Designing a minibinder against a YjbQ family protein

The target was a YjbQ family protein from Euryarchaeota, or possibly one domain of it.

Target sequence: MEIFTVSTGRREAKDITPSIKEAVKKLAGGRSGVAFVFTFHTTTALVVNEAESGLMDDLIDAYFSIIPKLNYKHNRIDNNAEAHIMSSAVGNSVALPVEEGELKLGTWQSILLLEFDGPRTRKVGVKFIAE

The site lay mainly on β-strands, with a largely nonpolar surface formed by target Val34, Phe36, Phe38, Ala95, Pro97 and Ile129. Nearby loops carried the charged Glu99, Lys104 and Glu131. The starting binder, 63 residues long, laid two helices against this surface.

Starting binder: SQVERDRRYIRMLRRIIARLRRSIAESARQSDSDEARADRAFTRRIISMTQRLIAQLEAEIAQ

The predicted pose of the binder on its target:
């Protein structure tokens, strides 16, 4: 497994596609198979979506807009229950095809790390399984 | 065609799942350590993610 770090700002979506492509080229060595991408943090998530700067802001804003406004018990000790819940709801991993050492993405697909808290240094892992 | 590529990927993904299931079974015969159990649990997570990718590709073909 390859692990790299990402510097995130507060409530930020980051396009990590270049880092994932680099890790896949290293792990796959020209082979075909599947790449699995993981975040190791409970206030971040991973999605495959378009890396257009307006949409990336809209994703963060929309997730915070649709989460129920409740008296979350976790907010008694940290003020980030919403970030934890969104991380859980969106998900912390994705699986992607690899053909001949290359990550296969659609024209508009990028791999986005959603930071629901921050600013922080975050770890992302990539695992490759050859066919 | 895109459908034909997706079908080839699905066949490859099923072969990977079969290989990972055999790896879990072999590991269970060889060791009951905490590390070996954790490795088997992680491998089951990988199988589950691969099954979800298959389901996504199957849904796209059906459209």
């Amino acid at each position: 497994m390859e692990i790299f770090t990402v510097s995130t700002g507060r409530r930020e979506a980051k396009d990590i596609t270049p880092s994932i492509k680099e890790a896949v080229k290293k792990l796959a060595g020209g082979r075909s198979g599947v790449a699995f991408v993981f975040t190791f943090h409970t206030t971040t998530a991973l999605v495959v979506n378009e890396a257009e700067s307006g949409l990336m802001d809209d994703l963060i804003d929309a997730y915070f807009s649709i989460i129920p406004k409740l008296n979350y018990k976790h907010n008694r000790i940290d003020n980030n229950a919403e970030a934890h819940i969104m991380s859980s709801a969106v998900g912390n991993s994705v699986a992607l095809p690899v053909e001949e050492g290359e990550l296969k993405l659609g024209t508009w697909q990028s791999i986005l790390l959603l930071e629901f808290d921050g600013p922080r240094t975050r770890k992302v892992g990539v695992k490759f399984i050859a066919e | 065609s895109q459908v034909e590529r997706d079908r080839r990927y699905i066949r490859m993904l099923r072969r990977i799942i079969a290989r990972l299931r055999r790896s879990i079974a072999e590991s269970a015969r060889q060791s009951d350590s905490d590390e070996a159990r954790a490795d088997r649990a992680f491998t089951r997570r990988i199988i589950s993610m691969t099954q979800r990718l298959i389901a996504q590709l199957e849904a796209e073909i059906a459209q």

All structures and effects on binding described here came from computation, and none was measured in an experiment. Each step mutated the binder's parent sequence, meaning the best design up to that point, and was compared with it.

Step 1. Mutating phenylalanine 42 to serine was predicted to impair binding. From the binder's second helix, the ring had rested against target Met1, Phe38 and Lys127. Serine made no lasting contact, and binder Ile46 also lost touch with Phe38. A small polar side chain probably left this nonpolar patch uncovered. The parent was kept.

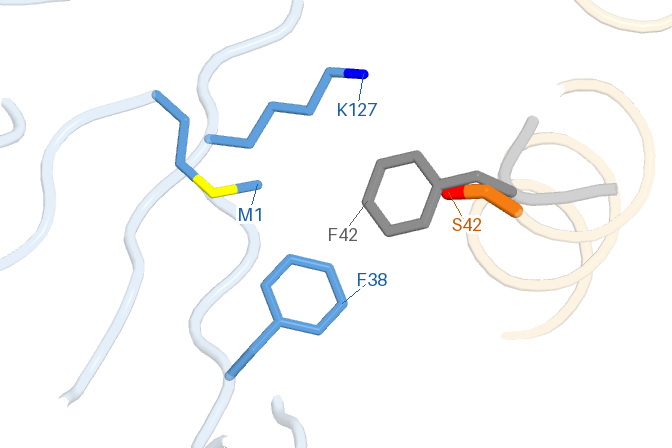
Phenylalanine 42 to serine near target Met1, Phe38 and Lys127, with the old side chain in gray, the new one in orange and target residues in blue. Each close-up shows one of several predicted models, with close polar atoms joined by dashes; some don't hold up in repeat predictions, and the text doesn't count them.

Step 2. Arginine 15 to tryptophan, together with leucine 20 to methionine, scored far below the parent. In the first helix, Arg15 had formed a salt bridge with target Glu131, and Leu20 had leaned on target Ile129. The mutant could not be placed reliably on the target. Losing the charge pair was a plausible cause, but the two mutations could not be judged separately. Both were dropped.

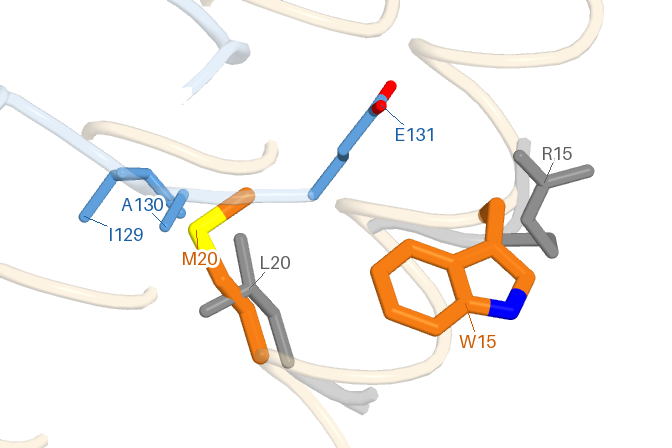
Arginine 15 to tryptophan and leucine 20 to methionine, with target Ile129, Ala130 and Glu131.

Step 3. Changing isoleucine 46 to glycine was predicted to destabilize the complex greatly. This second-helix residue had covered target Phe36 and Phe38, and without it the model found no dependable binding arrangement. Glycine has no side chain to bury and also tends to loosen helices, so either effect may have contributed. Isoleucine stayed.

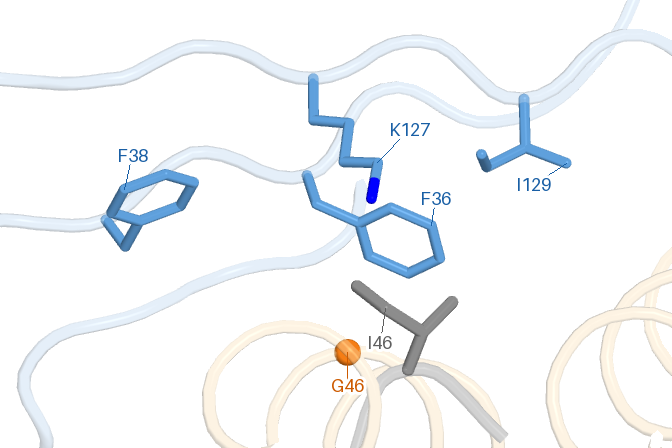
Isoleucine 46 to glycine, with target Phe36, Phe38, Lys127 and Ile129.

Step 4. With methionine 12 to leucine and leucine 20 to valine, predicted affinity decreased. Binder Met12 had lain against target Gly33 and Glu131, and Leu20 against Ile129. Both replacements were nonpolar but had less reach. The mutant's position on the target was too uncertain to show which mattered, and neither was retained.

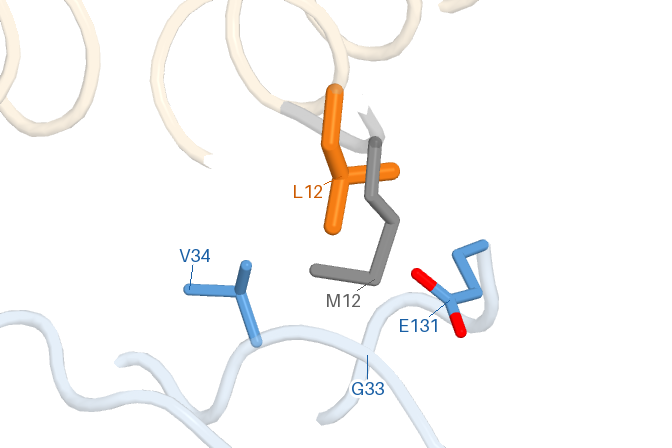
Methionine 12 to leucine, with target Gly33, Val34 and Glu131.

Step 5. Leucine 13 to phenylalanine was predicted to be helpful. From the first helix, leucine had touched only target Val34, whereas the ring reached Pro97 as well, probably covering more nonpolar surface. Elsewhere, binder Arg8 gained a salt bridge with target Glu99, and binder Ile16 settled against Gly33. This design became the parent sequence.

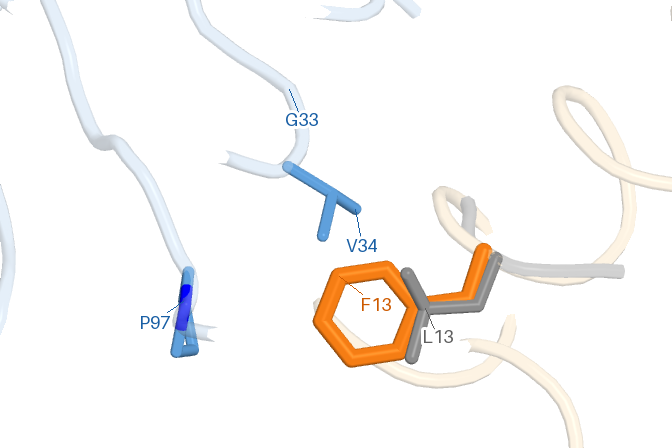
Leucine 13 to phenylalanine, with target Gly33, Val34 and Pro97.

Step 6. Arginine 8 to serine, combined with arginine 19 to isoleucine, was predicted to impair binding severely. Ser8 gave up the salt bridge to target Glu99. Arg19 had hydrogen-bonded to the backbone of target Ala130 and Glu131, while isoleucine, whose side chain cannot donate such bonds, only grazed Ala130. Binder Ile16 picked up Val34, but the polar losses apparently weighed more, in unknown shares. Both arginines stayed.

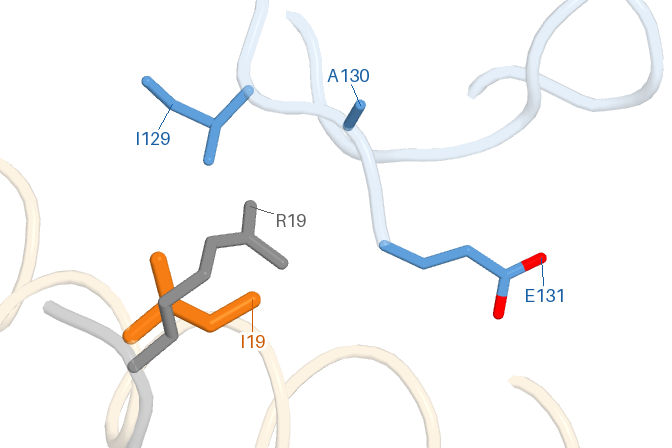
Arginine 19 to isoleucine, with target Ile129, Ala130 and Glu131.

Step 7. Phenylalanine 42 to leucine scored below the parent. Leucine held on to target Phe38 but let go of Met1 and Lys127, although binder Ile46 now met Lys127. Nonpolar character alone seemed insufficient here, perhaps because leucine lacked reach. The mutation was discarded.

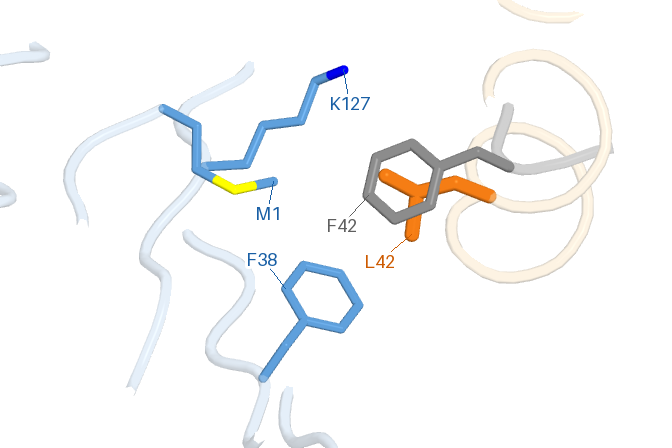
Phenylalanine 42 to leucine, with target Met1, Phe38 and Lys127.

Step 8. On mutating phenylalanine 13 to tryptophan, predicted affinity decreased sharply. Both rings lay against target Val34 and Pro97, so the contacts did not explain the loss. Taken with step 5, the result suggested a space that leucine underfilled and tryptophan fitted poorly. Phe13 remained.

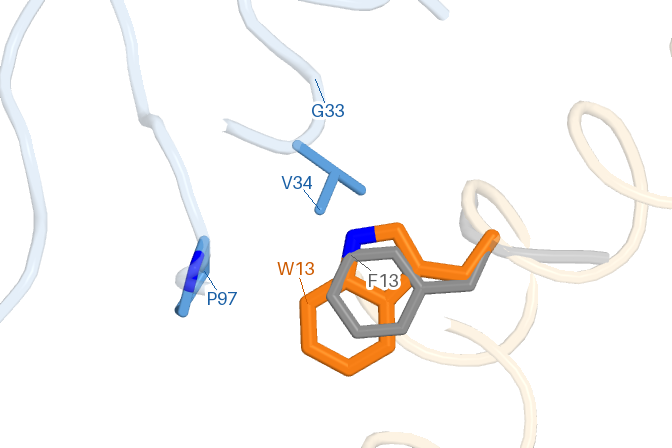
Phenylalanine 13 to tryptophan, with target Gly33, Val34 and Pro97.

Step 9. Tyrosine 9 to tryptophan, paired with arginine 45 to glutamine, was predicted to stabilize the complex. In the first helix, Trp9 preserved tyrosine's packing against target Pro97 and Glu99 and a hydrogen bond to Glu99, and it extended to Lys104. In the second, Arg45 had rested on target Phe38 and hydrogen-bonded to Asn92 and Ser93, all of which Gln45 merely brushed. The broader ring might have supplied the gain, but neither mutation was tested alone. Both entered the parent sequence.

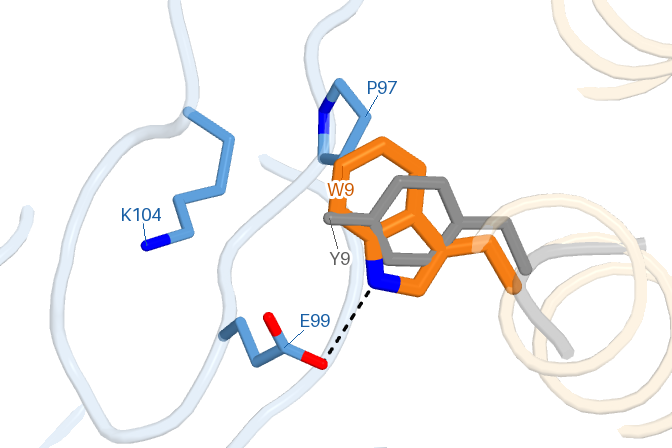
Tyrosine 9 to tryptophan, with target Pro97, Glu99 and Lys104.

Step 10. Serine 23 to tyrosine was predicted to be harmless, scoring about level with the parent. Neither side chain at this first-helix position made persistent contact with the target, so the added ring presumably had nothing to bind. It was not adopted.

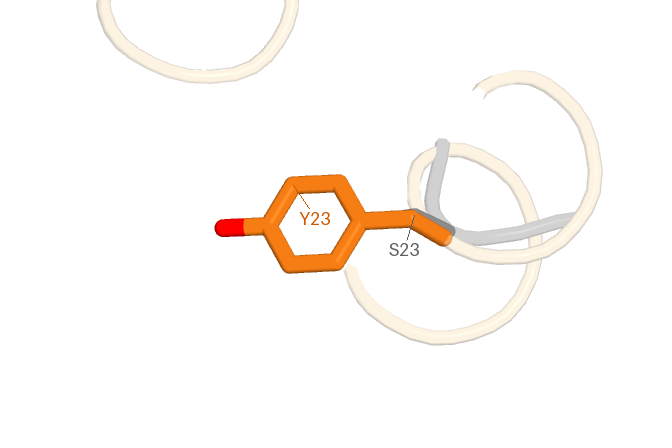
Serine 23 to tyrosine, with no target residue near enough to be drawn.

Step 11. Isoleucine 16 to leucine was predicted to be very harmful. In the first helix, isoleucine had nestled among target Gly33, Ile129, Ala130 and Glu131. Leucine kept only Ile129 and added Val34. Since the two side chains are isomers, the loss pointed to shape: branching next to the backbone apparently suited this spot. Ile16 was kept.

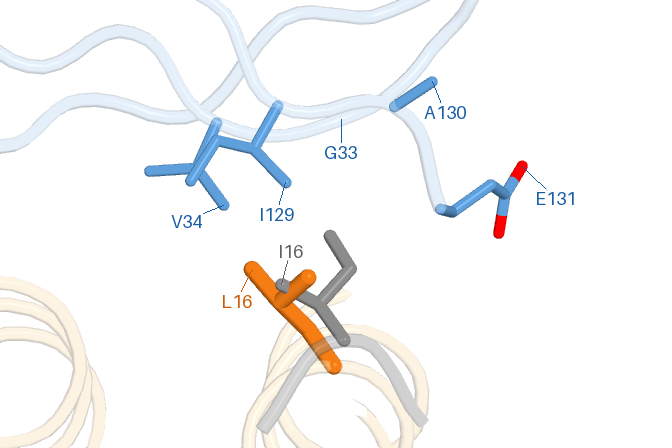
Isoleucine 16 to leucine, with target Gly33, Val34, Ile129, Ala130 and Glu131.

Step 12. Phenylalanine 42 to leucine, now in the parent carrying Trp9 and Gln45, decreased predicted affinity. The ring's contacts with target Met1, Phe38 and Lys127 vanished, and leucine formed no stable ones of its own. As in step 7, binder Ile46 reached Lys127, seemingly without making up the difference. The parent was unchanged.

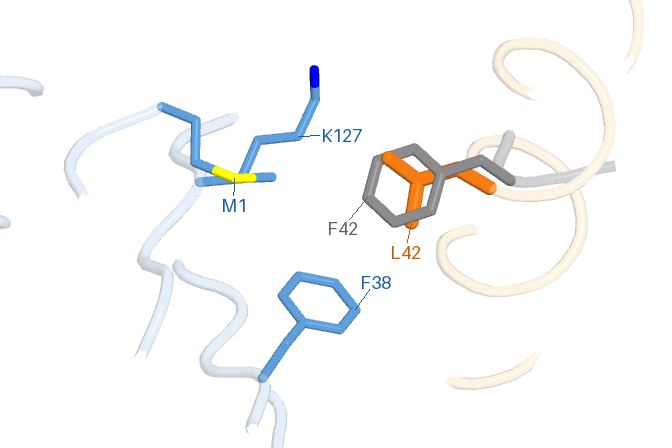
Phenylalanine 42 to leucine in the later parent, with target Met1, Phe38 and Lys127.

Step 13. Methionine 49 to alanine scored far above the parent. From the second helix, methionine had spread across target Phe36, Phe38, Ser93, Val94 and Ala95, whereas alanine touched only Phe36. The surrounding packing shifted: binder Ile16 gained Val34, Phe42 traded Met1 for Phe36, Ile46 traded Phe38 for Lys127, and Leu20 left Ile129. The long side chain may have propped the helix away from the strands, with alanine allowing a better seat. Touching more residues had evidently not meant fitting better. Ala49 was carried forward.

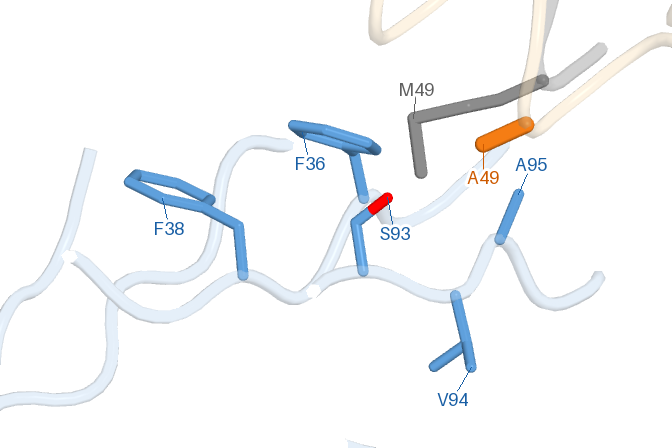
Methionine 49 to alanine, with target Phe36, Phe38, Ser93, Val94 and Ala95.

Step 14. Threonine 50 to serine was predicted to destabilize the complex. Both residues, in the second helix, made only glancing contact with target Val34 and Ala95, which left the result unexplained. Threonine's methyl group may have filled a small gap. Thr50 stayed.

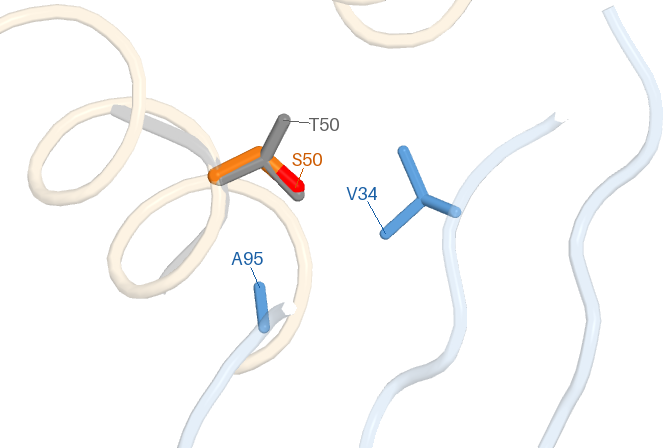
Threonine 50 to serine, with target Val34 and Ala95.

Step 15. Changing isoleucine 46 to tryptophan brought a large decrease in predicted affinity. Tryptophan kept the contacts with target Phe36, Lys127 and Ile129 and added Phe128. Binder Arg19 and Leu20 gained Ile129, and Ala49 gained Val94. However, binder Ile16 lost Ala130, and Arg52 lost a hydrogen bond to target Ser93. The bulky ring probably disturbed the seating of both helices, and with step 3 this suggested a need for intermediate size. The mutation was dropped.

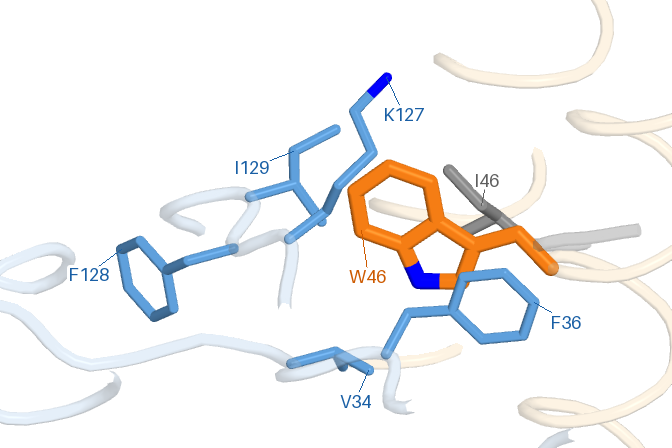
Isoleucine 46 to tryptophan, with target Val34, Phe36, Lys127, Phe128 and Ile129.

Step 16. Threonine 50 to asparagine was predicted to impair binding strongly. Asparagine pressed against target Val34, which threonine had only skimmed, but no longer brushed Ala95, and binder Ile16 lost Ala130. A polar amide likely suited this nonpolar spot poorly, and like serine it lacked threonine's methyl group. The parent was retained.

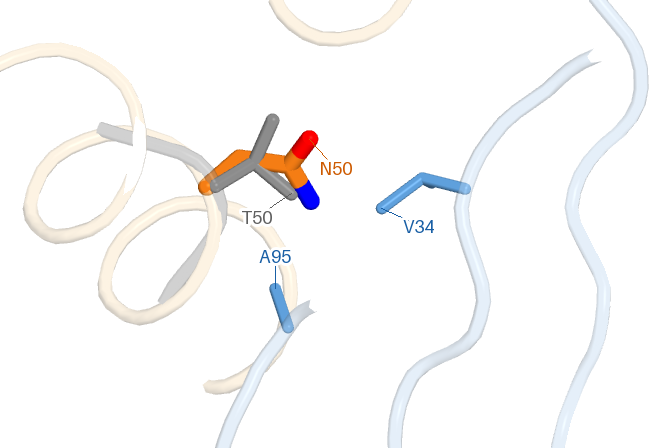
Threonine 50 to asparagine, with target Val34 and Ala95.

Step 17. Leucine 53 to tryptophan fell far below the parent in predicted affinity. In the second helix, leucine had covered target Ala95, Leu96 and Pro97. Tryptophan lost Ala95, binder Ile46 lost Lys127, and binder Arg52 lost its hydrogen bonds to the side chain and backbone of Ser93. The ring was probably too large for the helix to lie close. Leu53 remained.

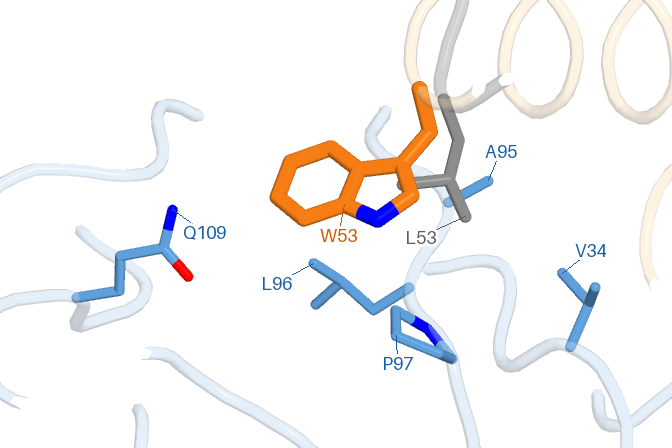
Leucine 53 to tryptophan, with target Val34, Ala95, Leu96, Pro97 and Gln109.

Step 18. Phenylalanine 42 to methionine left predicted affinity about unchanged. Methionine lay against target Phe36 and Phe38 as the ring had, while binder Ala49 gained Ala95 and Ile46 lost Lys127. A long, flexible nonpolar chain could apparently stand in for the ring, although serine and leucine had been tried only before Ala49 was introduced. Phe42 was kept.

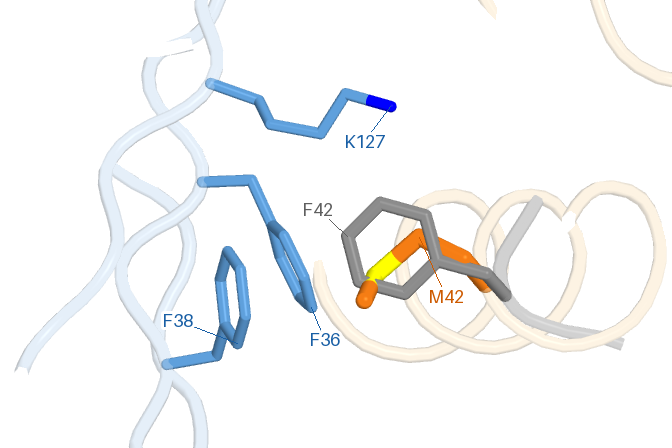
Phenylalanine 42 to methionine, with target Phe36, Phe38 and Lys127.

The best design overall came from step 13. It combined tyrosine 9 to tryptophan, leucine 13 to phenylalanine, arginine 45 to glutamine and methionine 49 to alanine. Its interface was modelled with confidence, and its predicted binding was far better than that of the starting design.

Final binder: SQVERDRRWIRMFRRIIARLRRSIAESARQSDSDEARADRAFTRQIISATQRLIAQLEAEIAQ

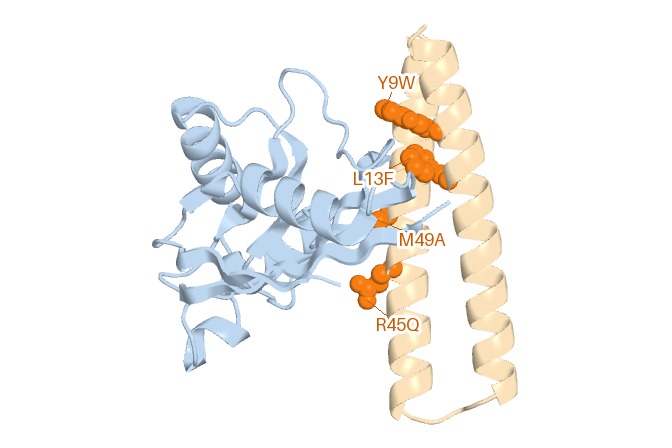
The whole final complex, with the target in pale blue, the binder in pale orange and the side chains that differ from the start as orange spheres.

For this target, the predictions favored a closely fitted nonpolar center with polar contacts at its rim. On the binder's first helix, this meant phenylalanine at 13 over target Val34 and Pro97, and isoleucine at 16 beside Gly33 and Ile129. Trp9 lay on Pro97 and hydrogen-bonded to Glu99, and Met12 lay on Gly33. Arg8 and Arg15 paired with Glu99 and Glu131, while Arg19 bonded to the backbone of Ala130 and Glu131. These last five positions were changed only in double mutants, so their individual worth remained uncertain.

On the second helix, the predictions favored phenylalanine or methionine at 42 against target Phe36 and Phe38, isoleucine at 46, the small alanine at 49, threonine at 50 and leucine at 53, with Arg52 hydrogen-bonding to target Ser93. They argued against tryptophan at 13, 46 or 53, leucine at 16, serine or leucine at 42, glycine at 46, methionine at 49, serine or asparagine at 50, and stripping arginines from the first helix's binding face.